# Substitutions in a minibinder against alkylmercury lyase

The target is a Rhipicephalus protein annotated as alkylmercury lyase, possibly a single domain of it.

Target sequence: MAEEDINTLCLLMRPLSLDQVRSLEDDKVIPGLRLGDVQDHEEACDKVRAALKSGESRPVRLPKLAAAYCWLFARNQRLTWALFALDRSMPPVHDFTLQTLIATGLTFPGVDIGYVTLTRGRERYACAITAEKQSDPEGAQIVVGMCAWQDLPYLAMCFPGTSCATRVQRIVDGILECKCDEIFLGCYTGIDRTLAQANIHRMQPESDSESAEIDIETVD

Its site includes an exposed strand around Gly110 to Val116, helical surfaces near Pro59 and Thr100, and neighboring loops. The binder has 65 residues and meets this site mainly with a helix and its first strand.

Starting binder: MDRRRVRERIRELLRRIRRYARAASNGEDGRLYFFLRMDDDGDLTVYFYVRTDDREYRFVLEAKS

Here is the predicted structure of the unmutated complex.
């Protein structure tokens, strides 16, 4: 349900300094949010919850929450990211690539998706939030985080607040259009560490060796 | 419903949205926000928003299967 995803966002903000949290206002991620001289994380989270719970419709509310998660992904180093090596035949990763992967991988009958992408230098972040079209306020939502790096053949994914491995596997397989365990490199804590692991993989001589069975990321 | 055909419909729709959003913002830098809904018949509804510092432009597109 949407409130649980907001609560998860607030929990993930706790490791950040208060100055980092205040940048949420400076970057204008959530319209109308004012974090002026809040004294602690709890006060900041109360204001964030209020801004995200406004009575706006789902078509506005879900992308707004997704934007807040994108802001978080770029700053939080406690999230666990699953790293995948993409086929070299795939086009270079650009802003439109993540938008396309999300839309084509997560759009199904009876499911609503709100999503946003965010670029920081060579880093591309995305967040998609799925919800059943007719779910009550207590209906489950799934937050899907993604990170890619310009012109590198890697994709990192995270699933804040979601612990069901089977559901996660289906989402990843759908987005990547392949058996993701064939390209899975590992899980790493924090996006900076995840990029370091991608670079280690990229520099290994065997990373240029023969591909196994690849039938997958030709989605264009 | 053929999943490949659905994916191609979505790709074409996204290309149209980006051209339209760019024209609507007069080339200003903005964030592009998406909301997608597919009904049981395969019809797509997309809300997209272009948000700059001062303004938010809201659009609705529908594509029938």
């Amino acid at each position: 349900m949407a409130e649980e995803d907001i609560n998860t966002l607030c929990l993930l903000m706790r490791p950040l300094s208060l100055d980092q949290v205040r940048s949420l206002e400076d970057d204008k991620v959530i319209p109308g949010l004012r974090l002026g001289d809040v004294q602690d994380h709890e006060e900041a989270c109360d204001k964030v919850r209020a801004a995200l719970k406004s009575g706006e419709s789902r078509p506005v509310r879900l992308p707004k929450l997704a934007a807040a998660y994108c802001w978080l992904f770029a700053r939080n180093q406690r999230l666990t990211w699953a790293l995948f090596a993409l086929d070299r035949s795939m086009p270079p990763v650009h802003d439109f690539t993540l938008q396309t992967l999300i839309a084509t991988g997560l759009t199904f009958p009876g499911v609503d998706i709100g999503y946003v992408t965010l670029t920081r230098g060579r880093e591309r972040y995305a967040c998609a939030i799925t919800a059943e079209k007719q779910s009550d306020p207590e209906g489950a939502q799934i937050v899907v985080g993604m990170c890619a790096w310009q012109d590198l053949p890697y994709l990192a994914m995270c699933f804040p607040g979601t612990s069901c491995a089977t559901r996660v596997q289906r989402i990843v397989d759908g987005i990547l259009e392949c058996k993701c365990d064939e390209i899975f490199l590992g899980c790493y804590t924090g996006i900076d560490r995840t990029l370091a692991q991608a670079n280690i993989h990229r520099m290994q001589p065997e990373s240029d060796s023969e591909s196994a069975e690849i039938d997958i990321e030709t989605v264009d | 419903m053929d999943r490949r055909r659905v994916r191609e419909r979505i790709r074409e729709l996204l290309r149209r949205i980006r051209r339209y959003a760019r024209a609507a913002s007069n080339g200003e830098d903005g964030r592009l926000y998406f909301f997608l809904r597919m009904d049981d018949d395969g019809d797509l509804t997309v809300y997209f928003y272009v948000r700059t510092d001062d303004r938010e432009y809201r659009f609705v597109l529908e594509a029938k299967s």

All structures here are modeled, so every binding effect is a prediction, not a measurement. Each design is built on, and compared with, the best so far, called the incumbent. Substitutions are always in the binder.

## Glu12Ala and Phe34Asn

Q: If Glu12Ala and Phe34Asn were made, would predicted binding suffer?

A: No, it would improve, and both carry forward. Binder position 12, in the helix, makes no steady contact either way. On the strand, Asn34 gives up phenylalanine's contact with target Gln99, keeps the backbone pairing with target Tyr115 and adds a hydrogen bond to that backbone. This bond may help, though neither substitution is tested alone.

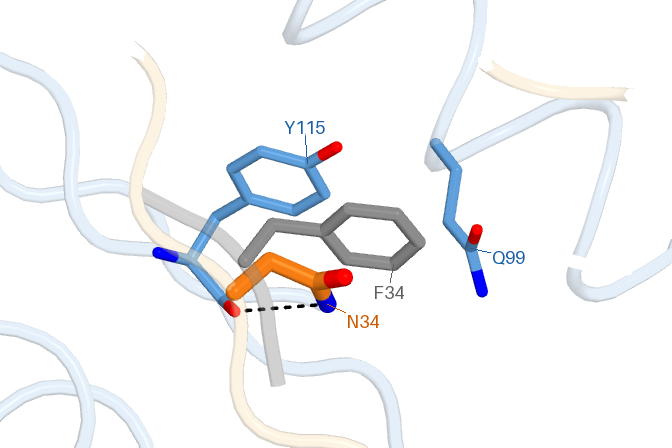
Phe34Asn beside target Gln99 and Tyr115, with the old side chain gray, the new one orange and target residues blue. These views use one predicted model apiece and draw its polar contacts as dashes; the text follows the consensus of the predictions, so the two can differ.

## Leu14Phe

Q: Say we engineer Leu14Phe into the binder. Predicted gain, loss or no real change?

A: Loss. The binder's helical Leu14 rests against target Phe96, Thr100 and Ala103. Phenylalanine keeps Ala103 but trades the others for Gln99 and Tyr115, and binder Asn34 loses its added hydrogen bond. The bulky, nonpolar ring may disturb this polar neighborhood.

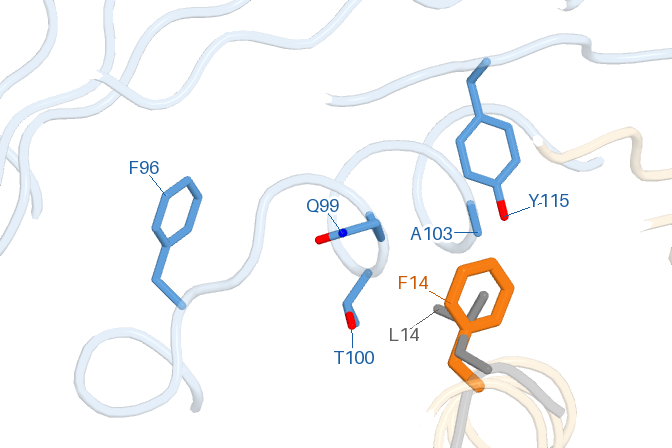
Leu14Phe with target Phe96, Gln99, Thr100, Ala103 and Tyr115.

## Leu32Val and Asp43Asn

Q: Is the target expected to be bound less tightly after Leu32Val and Asp43Asn?

A: No, about equally tightly, and the incumbent stays. Binder loop position 32 only grazes target Tyr115 and Val116 with either side chain, while position 43, on the second strand, makes no steady contact. Both seem peripheral.

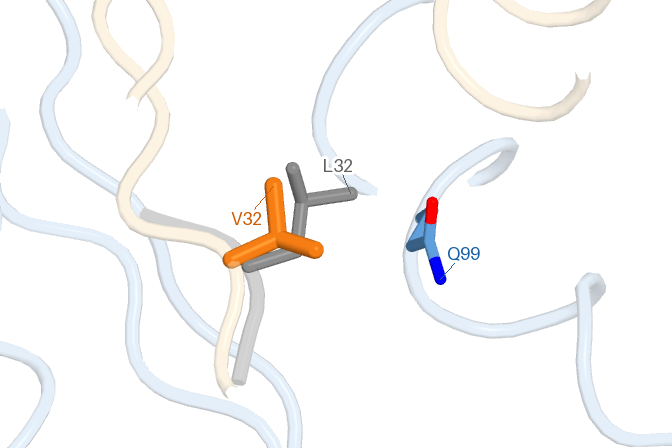
Leu32Val near target Gln99.

## Arg31Phe and Arg51Glu

Q: I'm considering ordering the Arg31Phe, Arg51Glu variant. Is it predicted to bind better or worse than the incumbent?

A: Far worse. Binder loop residue Phe31 gains nonpolar contacts with target Ala67, Val116 and Leu118, but loses arginine's hydrogen bond to the target's Asp27 backbone. On the second strand, Glu51 leaves target Pro31 and merely brushes Lys28. Either substitution could be responsible.

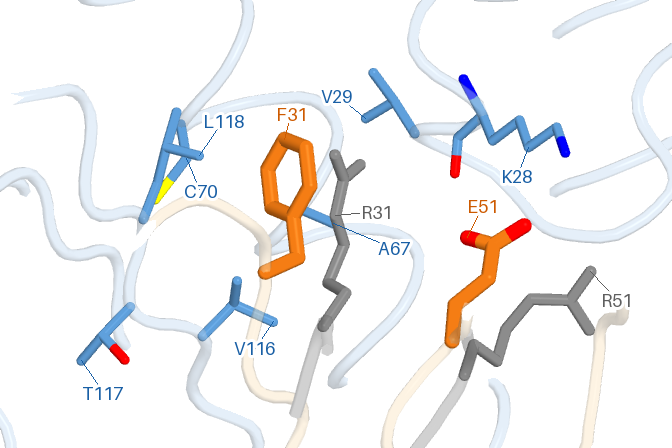
Arg31Phe and Arg51Glu with target Lys28, Val29, Ala67, Val116 and Leu118.

## Met38Gly and Asp40Leu

Q: If Met38Gly and Asp40Leu were made, would predicted binding suffer?

A: Yes. The binder's strand residue Met38 lies against target Thr107, Phe108 and Pro109; glycine retains only backbone bonding. Loop residue Leu40 packs against target Pro109, Gly110 and Gln134, where aspartate hardly reached, but apparently cannot compensate.

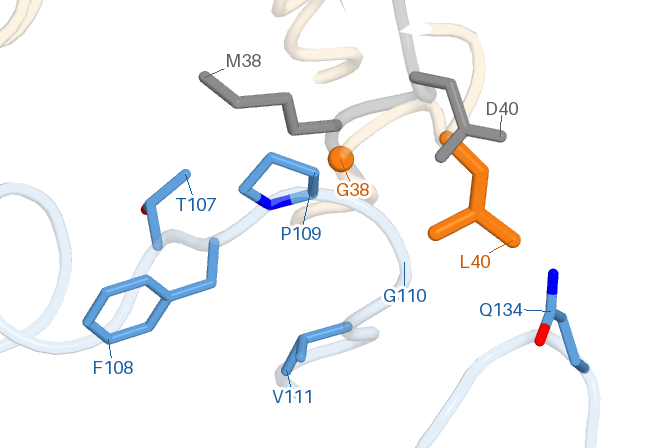
Met38Gly and Asp40Leu with target Thr107 to Val111 and Gln134.

## Arg7Phe and Asn34Phe

Q: Say we introduce Arg7Phe and Asn34Phe. Predicted gain, loss or no real change?

A: Loss. In the binder's helix, Phe7 still touches target Thr104 but forfeits arginine's hydrogen bonds and its salt bridge to target Glu177. Restoring Phe34 recovers contact with target Gln99 and removes the added bond to Tyr115. The two effects cannot be separated.

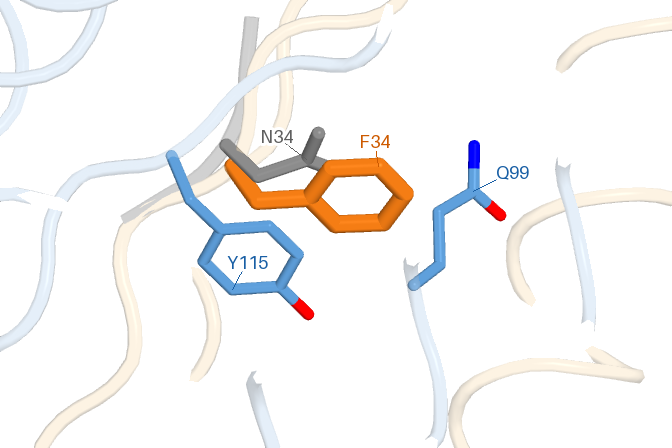
Asn34Phe beside target Gln99 and Tyr115.

## Met38Arg

Q: Is the target expected to be bound less tightly after Met38Arg?

A: Yes, much less tightly. Arginine keeps methionine's contacts, but binder Arg3 loses its hydrogen bonds to the target's Thr104 and Thr107 backbone and its packing against Phe108. A charge on this largely nonpolar patch probably fits poorly and may repel Arg3.

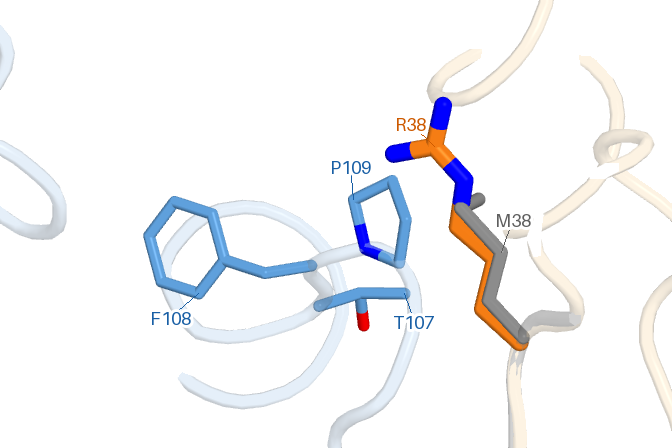
Met38Arg against target Thr107, Phe108 and Pro109.

## Asn34Leu

Q: I'm considering the Asn34Leu variant. Is its predicted binding better or worse?

A: Worse. Leucine preserves the backbone pairing and packing with target Tyr115, but its side chain cannot hydrogen-bond. Binder Arg31 also loses its bond to target Asp27. Since the two residues are similar in size, this single substitution suggests that asparagine's amide matters.

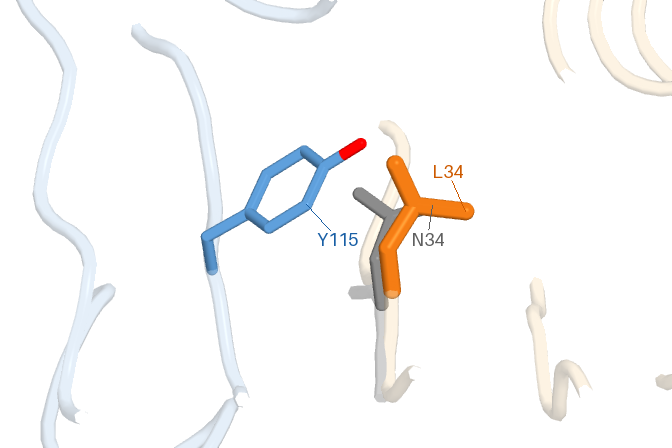
Asn34Leu beside target Tyr115.

## Phe35Ile and Arg37Met

Q: If Phe35Ile and Arg37Met were made, would predicted binding suffer?

A: Yes, severely. In the incumbent's strand, Phe35 contacts target Arg58, Pro59, Leu62 and Asp112, while Arg37 forms a salt bridge with Asp112. The variant cannot be placed reliably on the target, so its contacts are unknown. Losing the ring, the charge or both may be the cause.

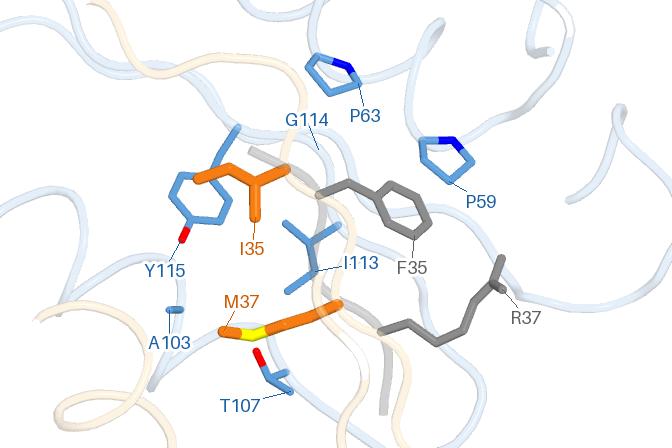
Phe35Ile and Arg37Met laid onto the earlier design's pose, with target Pro59, Pro63 and Ile113 to Tyr115.

## Phe35Glu and Leu36Val

Q: Say we introduce Phe35Glu and Leu36Val. Predicted gain, loss or no real change?

A: A large loss. No trustworthy binding arrangement emerges, so explanations are tentative. Glutamate would bring negative charge near target Asp112, and valine would shorten a binder strand side chain that reaches target Ala103 and Thr107.

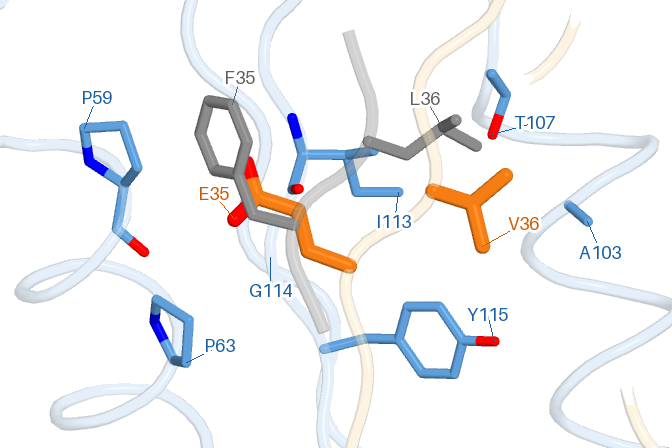
Phe35Glu and Leu36Val with target Pro59, Pro63, Ala103, Thr107 and Ile113.

## Leu14His

Q: Is the target expected to be bound less tightly after Leu14His?

A: No, more tightly, and this becomes the incumbent. Binder His14 leaves target Phe96 and Ala103, packs against Gln99, Thr100 and Tyr115, and hydrogen-bonds to Thr100 and Tyr115. Phenylalanine reaches Tyr115 too, so the advantage probably comes from a compact ring with polar nitrogens.

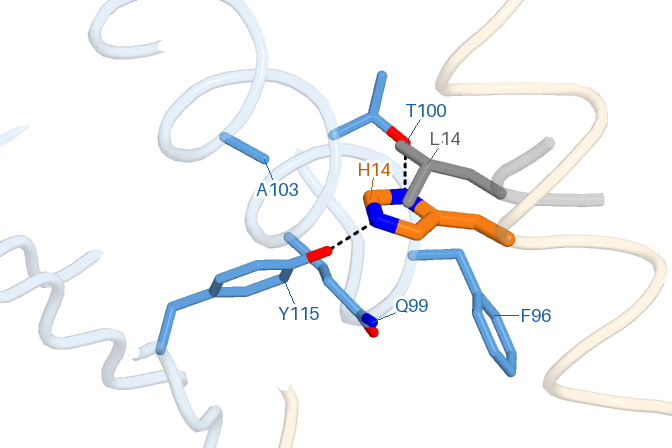
Leu14His with target Phe96, Gln99, Thr100, Ala103 and Tyr115.

## Ile10His and Arg18Glu

Q: I'm considering the Ile10His, Arg18Glu variant. Is its predicted binding better or worse?

A: Far worse. In the binder's helix, His10 gains a hydrogen bond to the target's Ala103 backbone but loses isoleucine's contact with Thr107. Binder Arg3 and His14 also lose bonds. Glu18 just skims target Phe96, where arginine had no steady contact. Histidine may fit this snug spot badly, but the charge reversal could contribute.

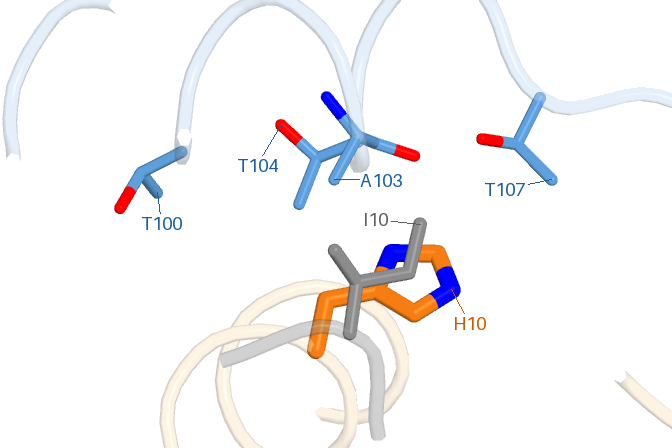
Ile10His with target Thr100, Ala103, Thr104 and Thr107.

## Phe35Val

Q: If Phe35Val were made, would predicted binding suffer?

A: Yes. Valine touches target Pro59 and Pro63 but no longer reaches Arg58, Leu62 or Asp112, and binder Tyr47 slips off Pro59. The small side chain probably leaves this surface poorly covered.

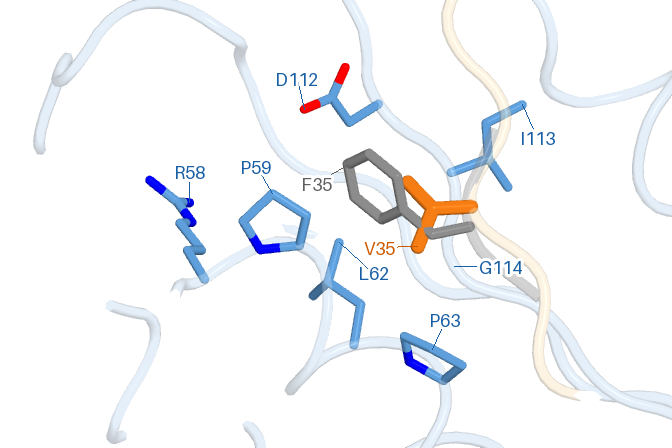
Phe35Val with target Arg58, Pro59, Leu62, Pro63 and Asp112.

## His14Arg

Q: Say we introduce His14Arg. Predicted gain, loss or no real change?

A: A large loss. Arginine still hydrogen-bonds to target Thr100 and now touches Phe96, but abandons Gln99 and Tyr115. Polarity alone seems insufficient: a long, charged side chain does not reproduce histidine's link between the target's helix and strand.

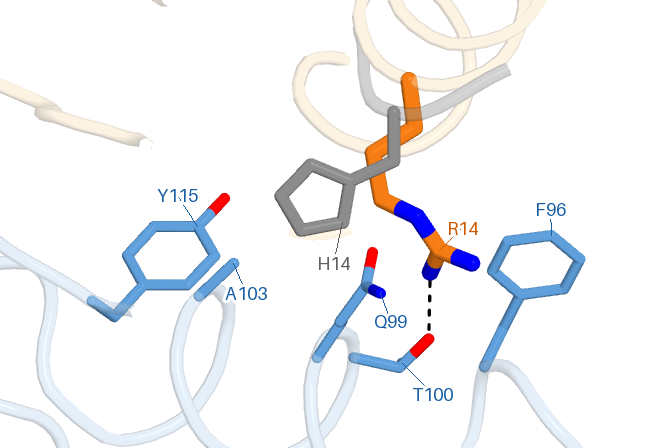
His14Arg with target Phe96, Gln99, Thr100, Ala103 and Tyr115.

## Phe35Asn and Tyr47Trp

Q: Is the target expected to be bound less tightly after Phe35Asn and Tyr47Trp?

A: No, about equally tightly, so the incumbent stays. Binder Asn35 keeps only the contact with target Pro59, which Trp47 on the second strand touches as tyrosine did. The larger tryptophan may offset the missing ring, though the contacts do not establish this.

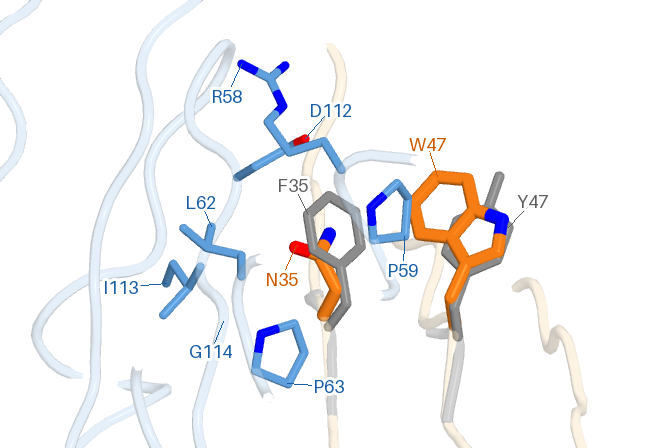
Phe35Asn and Tyr47Trp with target Arg58, Pro59, Leu62, Pro63 and Asp112.

## Arg7Tyr and Ile10Val

Q: I'm considering the Arg7Tyr, Ile10Val variant. Is its predicted binding better or worse?

A: Neither; it is about the same and is not kept. Binder Tyr7 exchanges the salt bridge to target Glu177 for packing against Thr100 and Leu101, retaining Thr104. Val10 touches only target Thr100, while binder Val6 picks up Thr104 and Thr107. Redistributed packing may make up for the lost bridge.

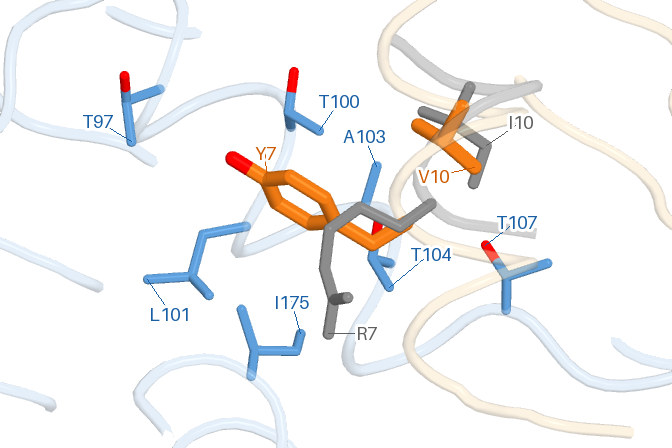
Arg7Tyr and Ile10Val with target Thr100, Leu101, Ala103, Thr104 and Thr107.

## Asn34Val and Arg58Tyr

Q: If Asn34Val and Arg58Tyr were made, would predicted binding suffer?

A: Yes. Binder Val34 still pairs with target Tyr115 but lacks asparagine's added hydrogen bond. On the binder's third strand, Tyr58 loses arginine's salt bridge to target Glu56 and finds no steady partner. Either loss could matter.

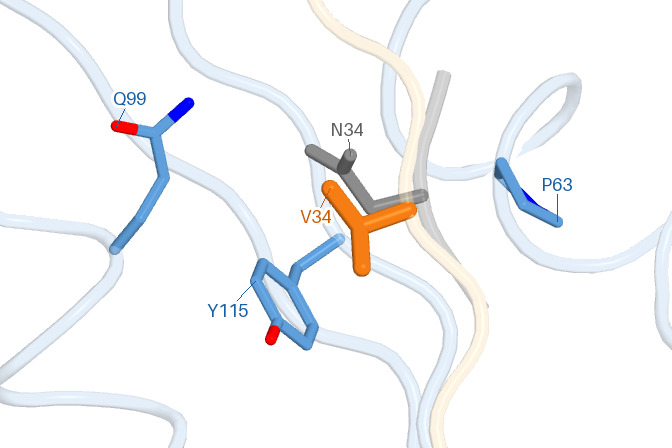
Asn34Val with target Pro63, Gln99 and Tyr115.

## Asp29Pro and Leu32Val

Q: Say we introduce Asp29Pro and Leu32Val. Predicted gain, loss or no real change?

A: Gain, and both are kept. Binder Pro29, replacing an aspartate without steady contacts, and Val32 both lightly brush target Asp220, and binder Arg18 now meets target Val219. Such light contacts explain little. Leu32Val was neutral alongside Asp43Asn, hinting that proline helps by stiffening the loop or removing a charge near Asp220, but it is not tested alone.

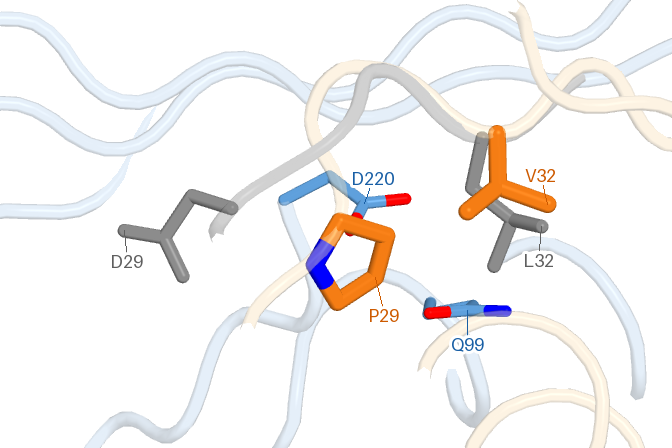
Asp29Pro and Leu32Val with target Gln99 and Asp220.

## The resulting design

The last design is the best overall, carrying Glu12Ala, Leu14His, Asp29Pro, Leu32Val and Phe34Asn. Its interface is modeled confidently, and it is predicted to bind far better than the start.

Final binder: MDRRRVRERIRALHRRIRRYARAASNGEPGRVYNFLRMDDDGDLTVYFYVRTDDREYRFVLEAKS

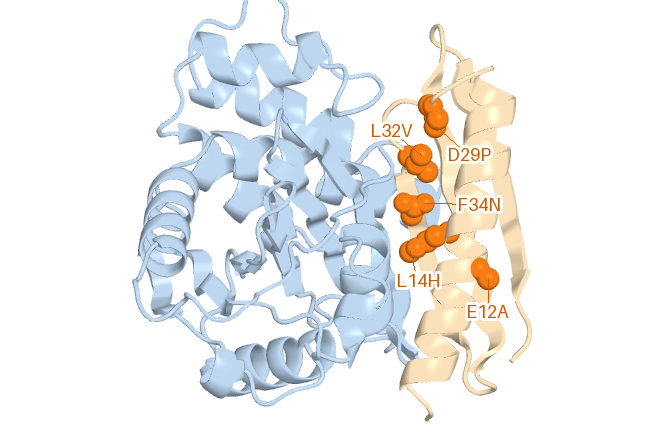
The whole final complex, with the target pale blue, the binder pale orange and side chains that differ from the start as orange spheres.

## What this target wants

The predictions favor a binder strand whose positions 34, 36 and 38 pair with the backbone of target Tyr115, Ile113 and Gly110. Asparagine suits position 34 better than the nonpolar residues tried, and methionine suits 38, where arginine is best avoided. Phenylalanine at 35 beats valine, although asparagine is tolerated together with Trp47. Leu36 and Arg37 are worth retaining, though neither is tested alone.

On the binder's helix, the models favor histidine at 14, linking target Thr100 and Tyr115, over leucine, phenylalanine or arginine. Arg3 and a nonpolar position 10 hold the region around target Thr104 and Thr107, while the Arg7 salt bridge appears replaceable. In the binder's loop, Pro29 with Val32 is favored, and replacing Arg31 and Arg51 together with phenylalanine and glutamate is not. Throughout, added nonpolar contact is no guarantee of better predicted binding, especially when it displaces a well-placed hydrogen bond.